Student: What surface does this minibinder cover on Hcp, a type VI secretion system protein from Aquiflexum?

Target: MAKFSDSALLKTKTRGMIYIDLFSGYGQPSTTQIVMKNIQGQEELLMSFDGNVTHHELGSARKLKYNKLEIRTTIHDVHDNPIEKIDMSLSIKVFDLDASEVETNFSMKTIGMGTILYSDFHITIM

Starting binder: MSPMERLLEEIFGGRLQERGFDLDDVAEEVEVAVESYRNQGASRDQIVAFLRQHVDADPDELGVEEGDITDEDLRRLVDQAYAESDQ

This is the structural model for those sequences.
């Protein structure tokens, strides 16, 4: 199982809407949870979804500004071969169409059996 | 001109407008920031520290140099936002 972490700062406009594009490149099933964290470390599940998404709404910039998001993605292998290395990739882009975007990209080969990737992308919204 | 806009003009001395900012937009940004951190449970002192981080992240974008905006200036902005919210 591979583990990947990254962080970014997303600049937004107060009247904007924030979106996510998420793409796993090798057809493996994925599950994503997006958590909003306050400065006290308390977590609120903002949403979850399975698979790839394009221009999926996270919420208004006004609601999300000055919070932190964690985008937690797992990728699974459904055709287990414990001795075979498998390709995987993950691309996550978070953006305000009227302001800016941030992204993280990851690819590698790993030994797949069950969960093959755990990814944690931290975004400070500003 | 709102009290927050007047305060921003006093603190920044026209530098925000020189960078192309609209004072009513900046006032809204400050009010939203203070409201968000307040809702997250931050104290006034913590909110001043968060605003300090925002100013220090890219002072040139705001038309200021390091040290131009004091913590007392930021505290005045926070206090003004609290006063408006409590009305």
């Amino acid at each position: 199982m591979a583990k990947f972490s990254d962080s970014a700062l997303l600049k937004t406009k107060t009247r904007g809407m924030i979106y996510i594009d998420l793409f796993s490149g090798y057809g493996q099933p994925s599950t994503t949870q997006i958590v909003m964290k306050n400065i006290q470390g308390q977590e609120e599940l903002l949403m979850s979804f399975d698979g790839n998404v394009t221009h999926h709404e996270l919420g208004s910039a006004r609601k999300l500004k000055y919070n932190k998001l964690e985008i937690r993605t797992t990728i699974h292998d459904v055709h287990d071969n414990p001795i075979e290395k498998i390709d995987m990739s993950l691309s996550i882009k978070v953006f305000d169409l009227d302001a800016s975007e941030v992204e993280t990209n990851f690819s590698m080969k790993t030994i797949g059996m069950g969960t093959i990737l755990y990814s944690d992308f931290h975004i400070t919204i500003m | 001109m709102s009290p927050m806009e007047r305060l921003l003009e006093e603190i920044f001395g026209g530098r925000l407008q020189e960078r192309g900012f609209d004072l009513d937009d900046v006032a809204e940004e400050v009010e939203v920031a203070v409201e968000s951190y307040r809702n997250q449970g931050a104290s006034r002192d913590q909110i001043v520290a968060f605003l300090r981080q925002h100013v220090d992240a890219d002072p040139d974008e705001l038309g200021v140099e390091e040290g131009d905006i004091t913590d007392e200036d930021l505290r005045r902005l926070v206090d003004q936002a609290y006063a408006e919210s409590d009305q």

Tutor: Mainly through its third helix, it covers the target's Tyr66, the nearby Ile39 and Thr14, and a basic patch of Arg15, Arg62 and Lys65. All structures and all verdicts on binding here come from computation, not measurement.

Student: The binder's Phe50 rests against the target's Ile39. What does F50L do?

Tutor: The mutant outperforms the start in silico and becomes the best design so far. Leu50 only grazes Ile39, while the binder's Asp58 gains a salt bridge to the target's Lys11. Perhaps the smaller side chain lets the binder settle differently.

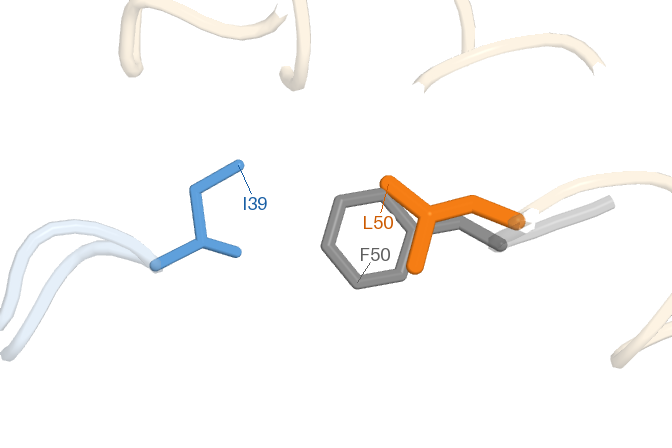
F50L beside the target's Ile39, with the old side chain gray, the new one orange and target residues blue. Throughout, dashed lines are the polar contacts of just the one model drawn; only those that persist from model to model count as bonds in the text.

Student: And E61D, where the binder's glutamate pairs with the target's Lys11?

Tutor: Predicted binding is about level, so the edit is left behind. Asp61 makes no lasting contact, suggesting that this bridge is dispensable.

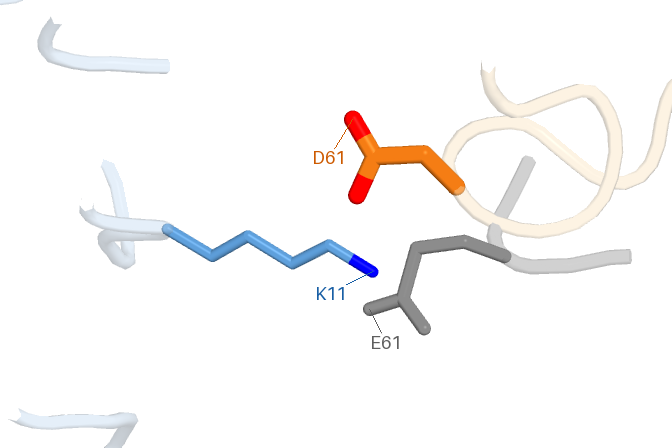
E61D with the target's Lys11.

Student: The binder's Glu28 touches the target's Thr14 and bridges to Arg15 and Arg62. What about E28K?

Tutor: It is far less likely to bind, by the model, than the best design so far. No reliable placement emerges, plausibly because the arginines repel lysine.

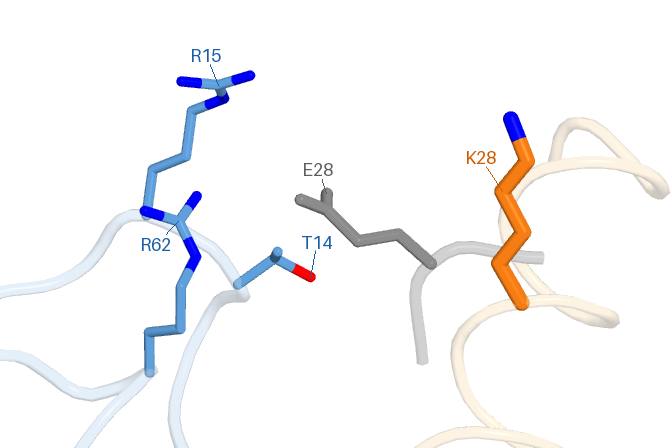
E28K with the target's Thr14, Arg15 and Arg62.

Student: How does A33P fare, given that the alanine lies against the target's Tyr66?

Tutor: It underperforms in silico. Proline still meets Tyr66, but the binder's Glu29 loses its bonds to the target's Thr14, Lys65 and Tyr66. Proline lacks a backbone amide hydrogen and may distort the helix.

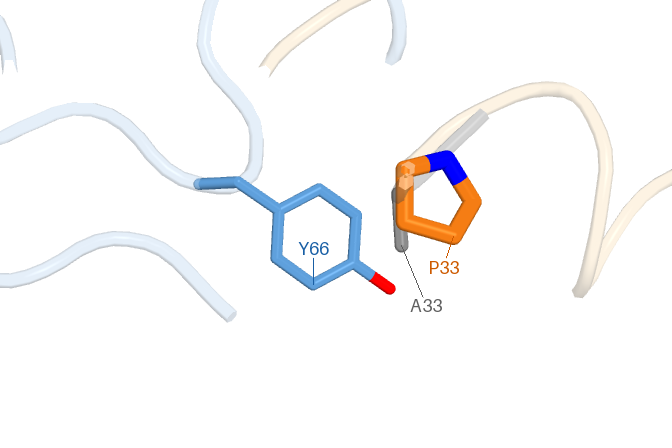
A33P with the target's Tyr66.

Student: Take E29K, Q40A and D58F together. Besides those Glu29 bonds and the Asp58 bridge, they affect the binder's Gln40, which touches the target's Asn38 and hydrogen-bonds to the backbone of Ile39 and Tyr66.

Tutor: This is a much poorer predicted binder, with no trustworthy docked position. Placing lysine near the target's Lys65 and removing polar bonds could both hurt, but the edits cannot be separated.

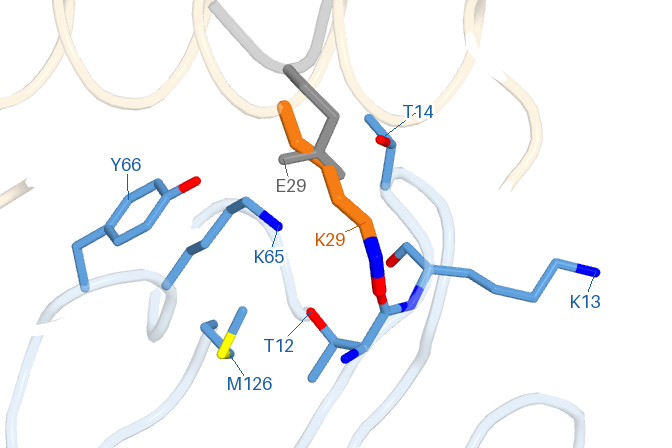
E29K with target residues including Thr14, Lys65 and Tyr66.

Student: What about E28D, E29D and S36N? Both glutamates face the basic patch, while the serine touches the target's Tyr66 and bonds to the Lys65 backbone.

Tutor: The mutant outperforms the best design so far by a wide margin in silico, and all three edits carry forward. Asp28 bonds to the target's Thr14 and Arg62, Asp29 holds Lys65 and Tyr66, and Asn36 reaches the backbone of both Arg62 and Lys65. The binder's Asp24 also pairs with the target's Arg15. Shorter acids and an amide may fit more snugly, though no single edit can claim the gain.

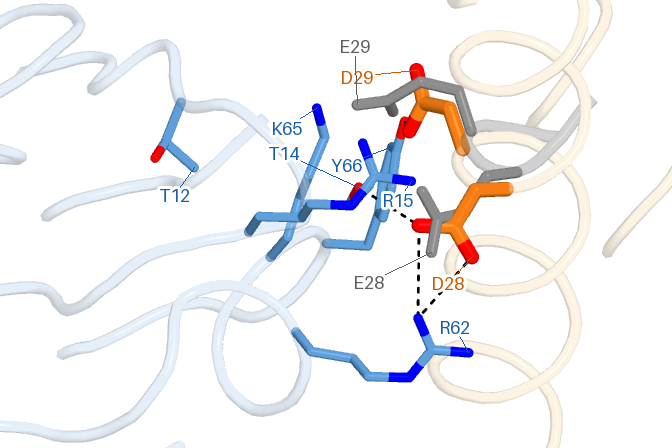
E28D and E29D with target residues including Thr14, Arg15, Arg62, Lys65 and Tyr66.

Student: Then D28W, replacing that aspartate's hydrogen bond to Thr14 and salt bridge to Arg62?

Tutor: It is a better predicted binder and is now the best design so far. Trp28 spreads across the target's Arg15, Ala61, Arg62 and Lys65, and the binder's Glu35 picks up a bridge to Arg62. A broad aromatic ring probably suits these long basic side chains, which offer both hydrocarbon surface and cation–π interactions.

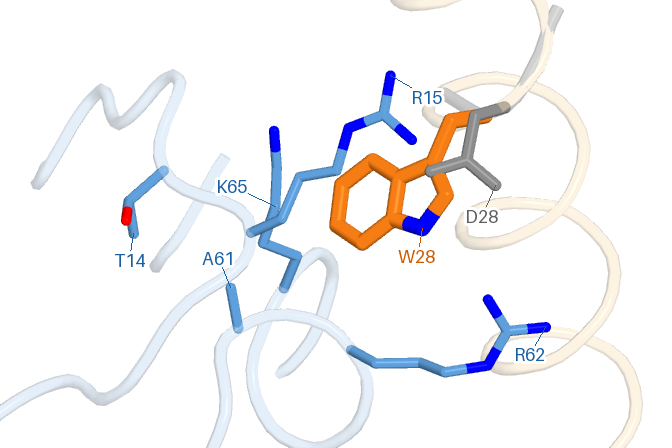
D28W with the target's Thr14, Arg15, Ala61, Arg62 and Lys65.

Student: What if W28E swaps that ring on the basic patch for the original glutamate?

Tutor: By the model, binding becomes much less likely. Glu28 bridges to the target's Arg15 and Arg62, but the binder's Asp24 loses Arg15, and its Asp29 loses its bonds to Lys65 and Tyr66. Matching charges apparently cannot replace the ring's coverage.

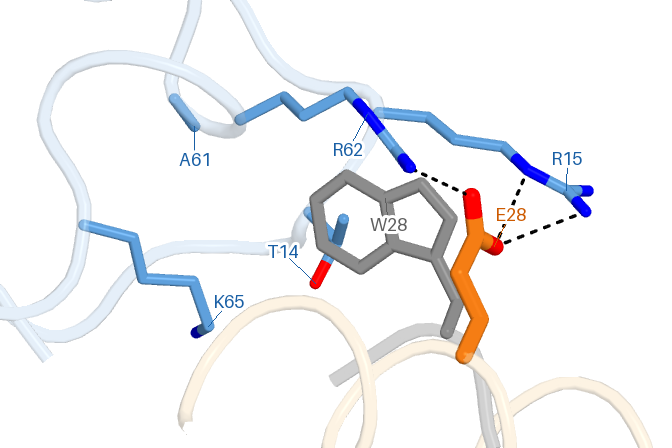
W28E with the target's Thr14, Arg15, Ala61, Arg62 and Lys65.

Student: The binder's Gln40 now bonds to the target's Asn67 as well as the Ile39 and Tyr66 backbone. How does Q40L do?

Tutor: The mutant is a poorer predicted binder. Leu40 touches the target's Asn38 and Asn67 and has a backbone-to-backbone bond with Ile39, but its side chain cannot hydrogen-bond, which likely explains the loss.

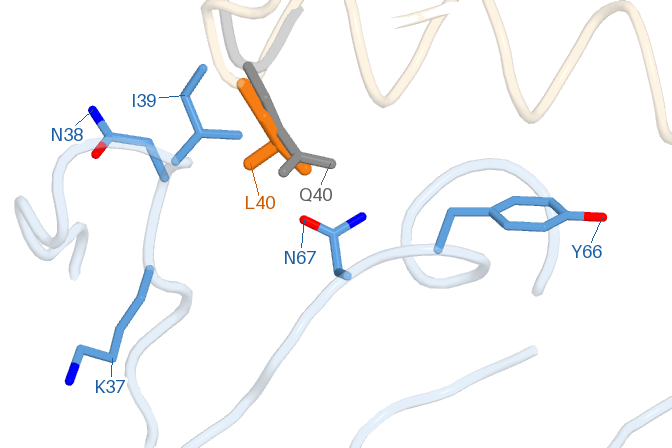
Q40L with target residues including Asn38, Ile39, Tyr66 and Asn67.

Student: And Q40T, at the same glutamine?

Tutor: It underperforms heavily in silico. Thr40 touches only the target's Asn38. Although polar, it seems too short to reach glutamine's partners, or even to fill the space as leucine does.

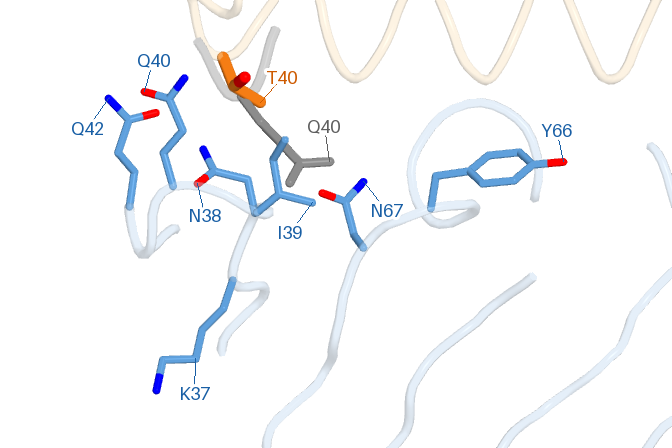
Q40T with target residues including Asn38, Ile39, Tyr66 and Asn67.

Student: Consider W28L, A42V and D58N. The binder's Trp28 covers the basic patch, Ala42 brushes the target's Ile39, and Asp58 pairs with its Lys11.

Tutor: Together they make a far poorer predicted binder. Leu28 reaches only the target's Thr14 and Arg15, Val42 makes glancing contact, and Asn58 has no steady partner. The binder's Asp29 and Val32 also stop packing against Tyr66. Losing the ring may matter, but these edits share the result.

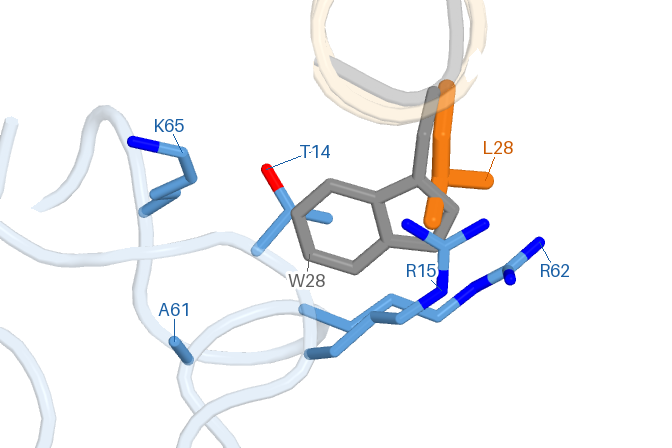
W28L with the target's Thr14, Arg15, Ala61, Arg62 and Lys65.

Student: The binder's Val32 nestles against the target's Arg62 and Tyr66. What happens with V32E?

Tutor: The model finds it much less likely to bind and cannot place it with confidence. Despite the nearby positive charges, a long, charged side chain probably fits badly in this tight spot.

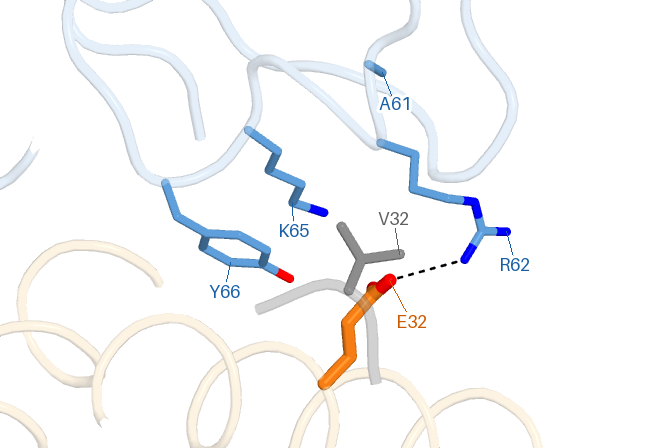
V32E with the target's Ala61, Arg62, Lys65 and Tyr66.

Student: How about D25N, where the aspartate forms a salt bridge with the target's Arg15?

Tutor: It performs about the same in silico and is not adopted. Asn25 hydrogen-bonds to Arg15, which seems to suffice.

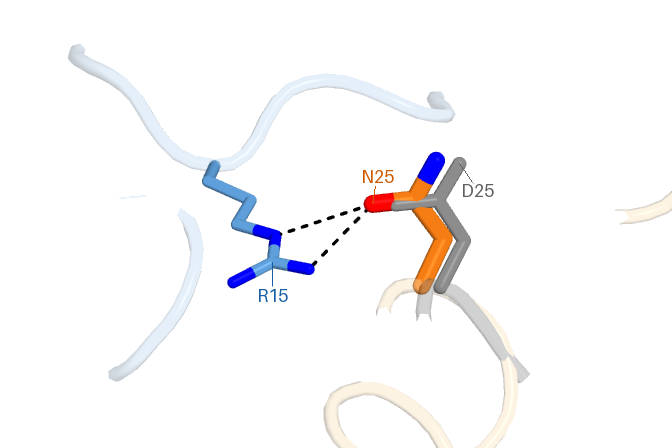
D25N with the target's Arg15.

Student: The binder's Tyr37 leans on the target's Ile39 and Tyr66. What does Y37F change?

Tutor: It is a comparable predicted binder, so tyrosine stays. Phe37 keeps the Tyr66 contact, though the binder's Gln40 loses its bond to the Ile39 backbone. The hydroxyl appears to add little.

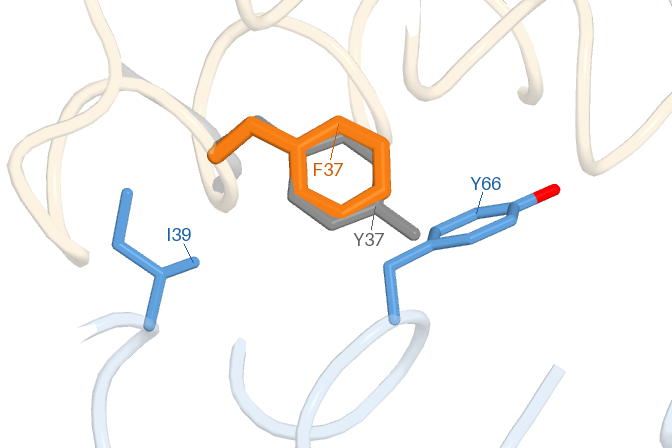
Y37F with the target's Ile39 and Tyr66.

Student: What of E35K, A42V and E61Q? The binder's Glu35 pairs with the target's Arg62, while Ala42 and Glu61 just skim the target's Ile39 and Lys13, respectively.

Tutor: This mutant underperforms sharply in silico, and its position on the target is uncertain. Repulsion between the new lysine and Arg62 is a reasonable suspect, but that edit is not isolated.

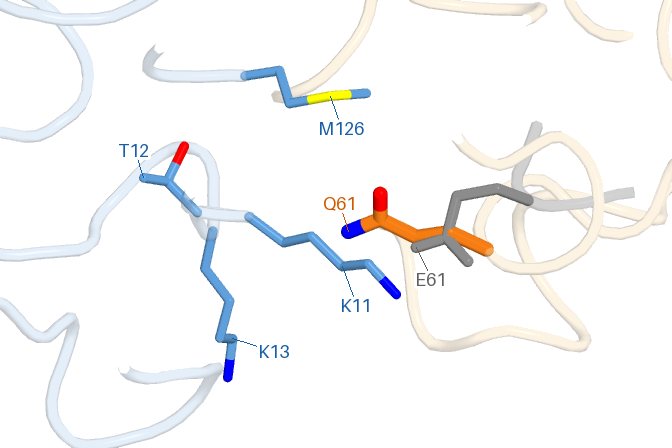
E61Q with target residues including Lys11 and Lys13.

Student: And V32L, at the valine lying against the target's Arg62 and Tyr66?

Tutor: It is a much poorer predicted binder. Leu32 meets Arg62 and Lys65 but leaves Tyr66, and the binder's Trp28 loses the target's Ala61 and Lys65. Extra length probably crowds the site, which would fit the glutamate result too.

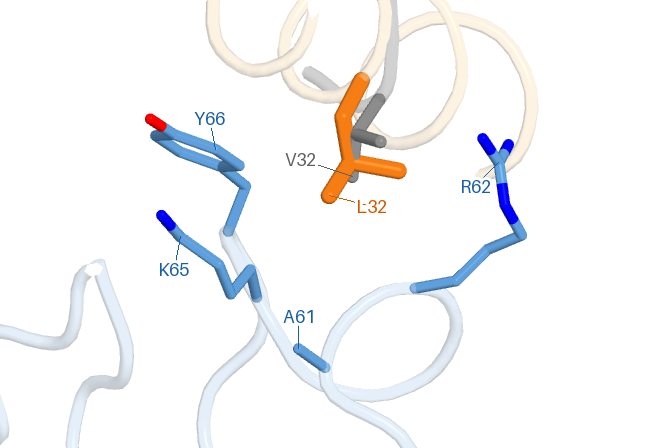
V32L with the target's Ala61, Arg62, Lys65 and Tyr66.

Student: The binder's Asn36 hydrogen-bonds to the backbone of the target's Arg62 and Lys65. How does N36V fare?

Tutor: Binding is far less likely, by the model, and no dependable arrangement appears. Valine's side chain cannot make those bonds and may leave the target's backbone unsatisfied.

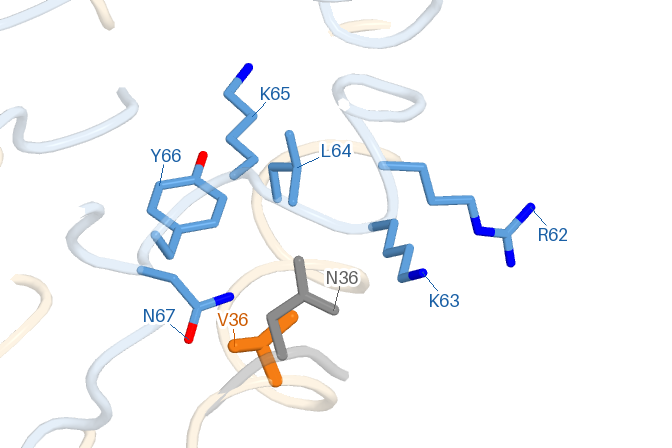
N36V with target residues including Arg62, Lys65 and Tyr66.

Student: Which design is best overall?

Tutor: The one carrying F50L, E28W, E29D and S36N, a far better predicted binder than the start, with a confidently modelled interface.

Final binder: MSPMERLLEEIFGGRLQERGFDLDDVAWDVEVAVENYRNQGASRDQIVALLRQHVDADPDELGVEEGDITDEDLRRLVDQAYAESDQ

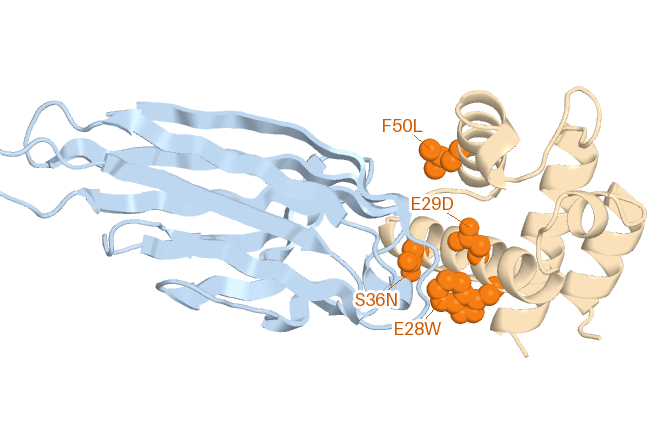
The final complex, with the target pale blue, the binder pale orange and side chains that differ from the start as orange spheres.

Student: So what does this target want from a binder?

Tutor: The predictions favor a broad aromatic at binder position 28, lying across the target's basic patch, with acids around it at 24, 29 and 35, though those are not tested singly. Around the target's Tyr66, they favor compact Val32 and Ala33, with either tyrosine or phenylalanine at 37. They also favor amides that reach the target's backbone, Asn36 and Gln40, and leucine over phenylalanine at 50. Positions 25 and 61 tolerate conservative edits. They disfavor lysine facing the basic patch, proline at 33, longer side chains at 32, and replacements at 36 or 40 that give up the hydrogen bonds.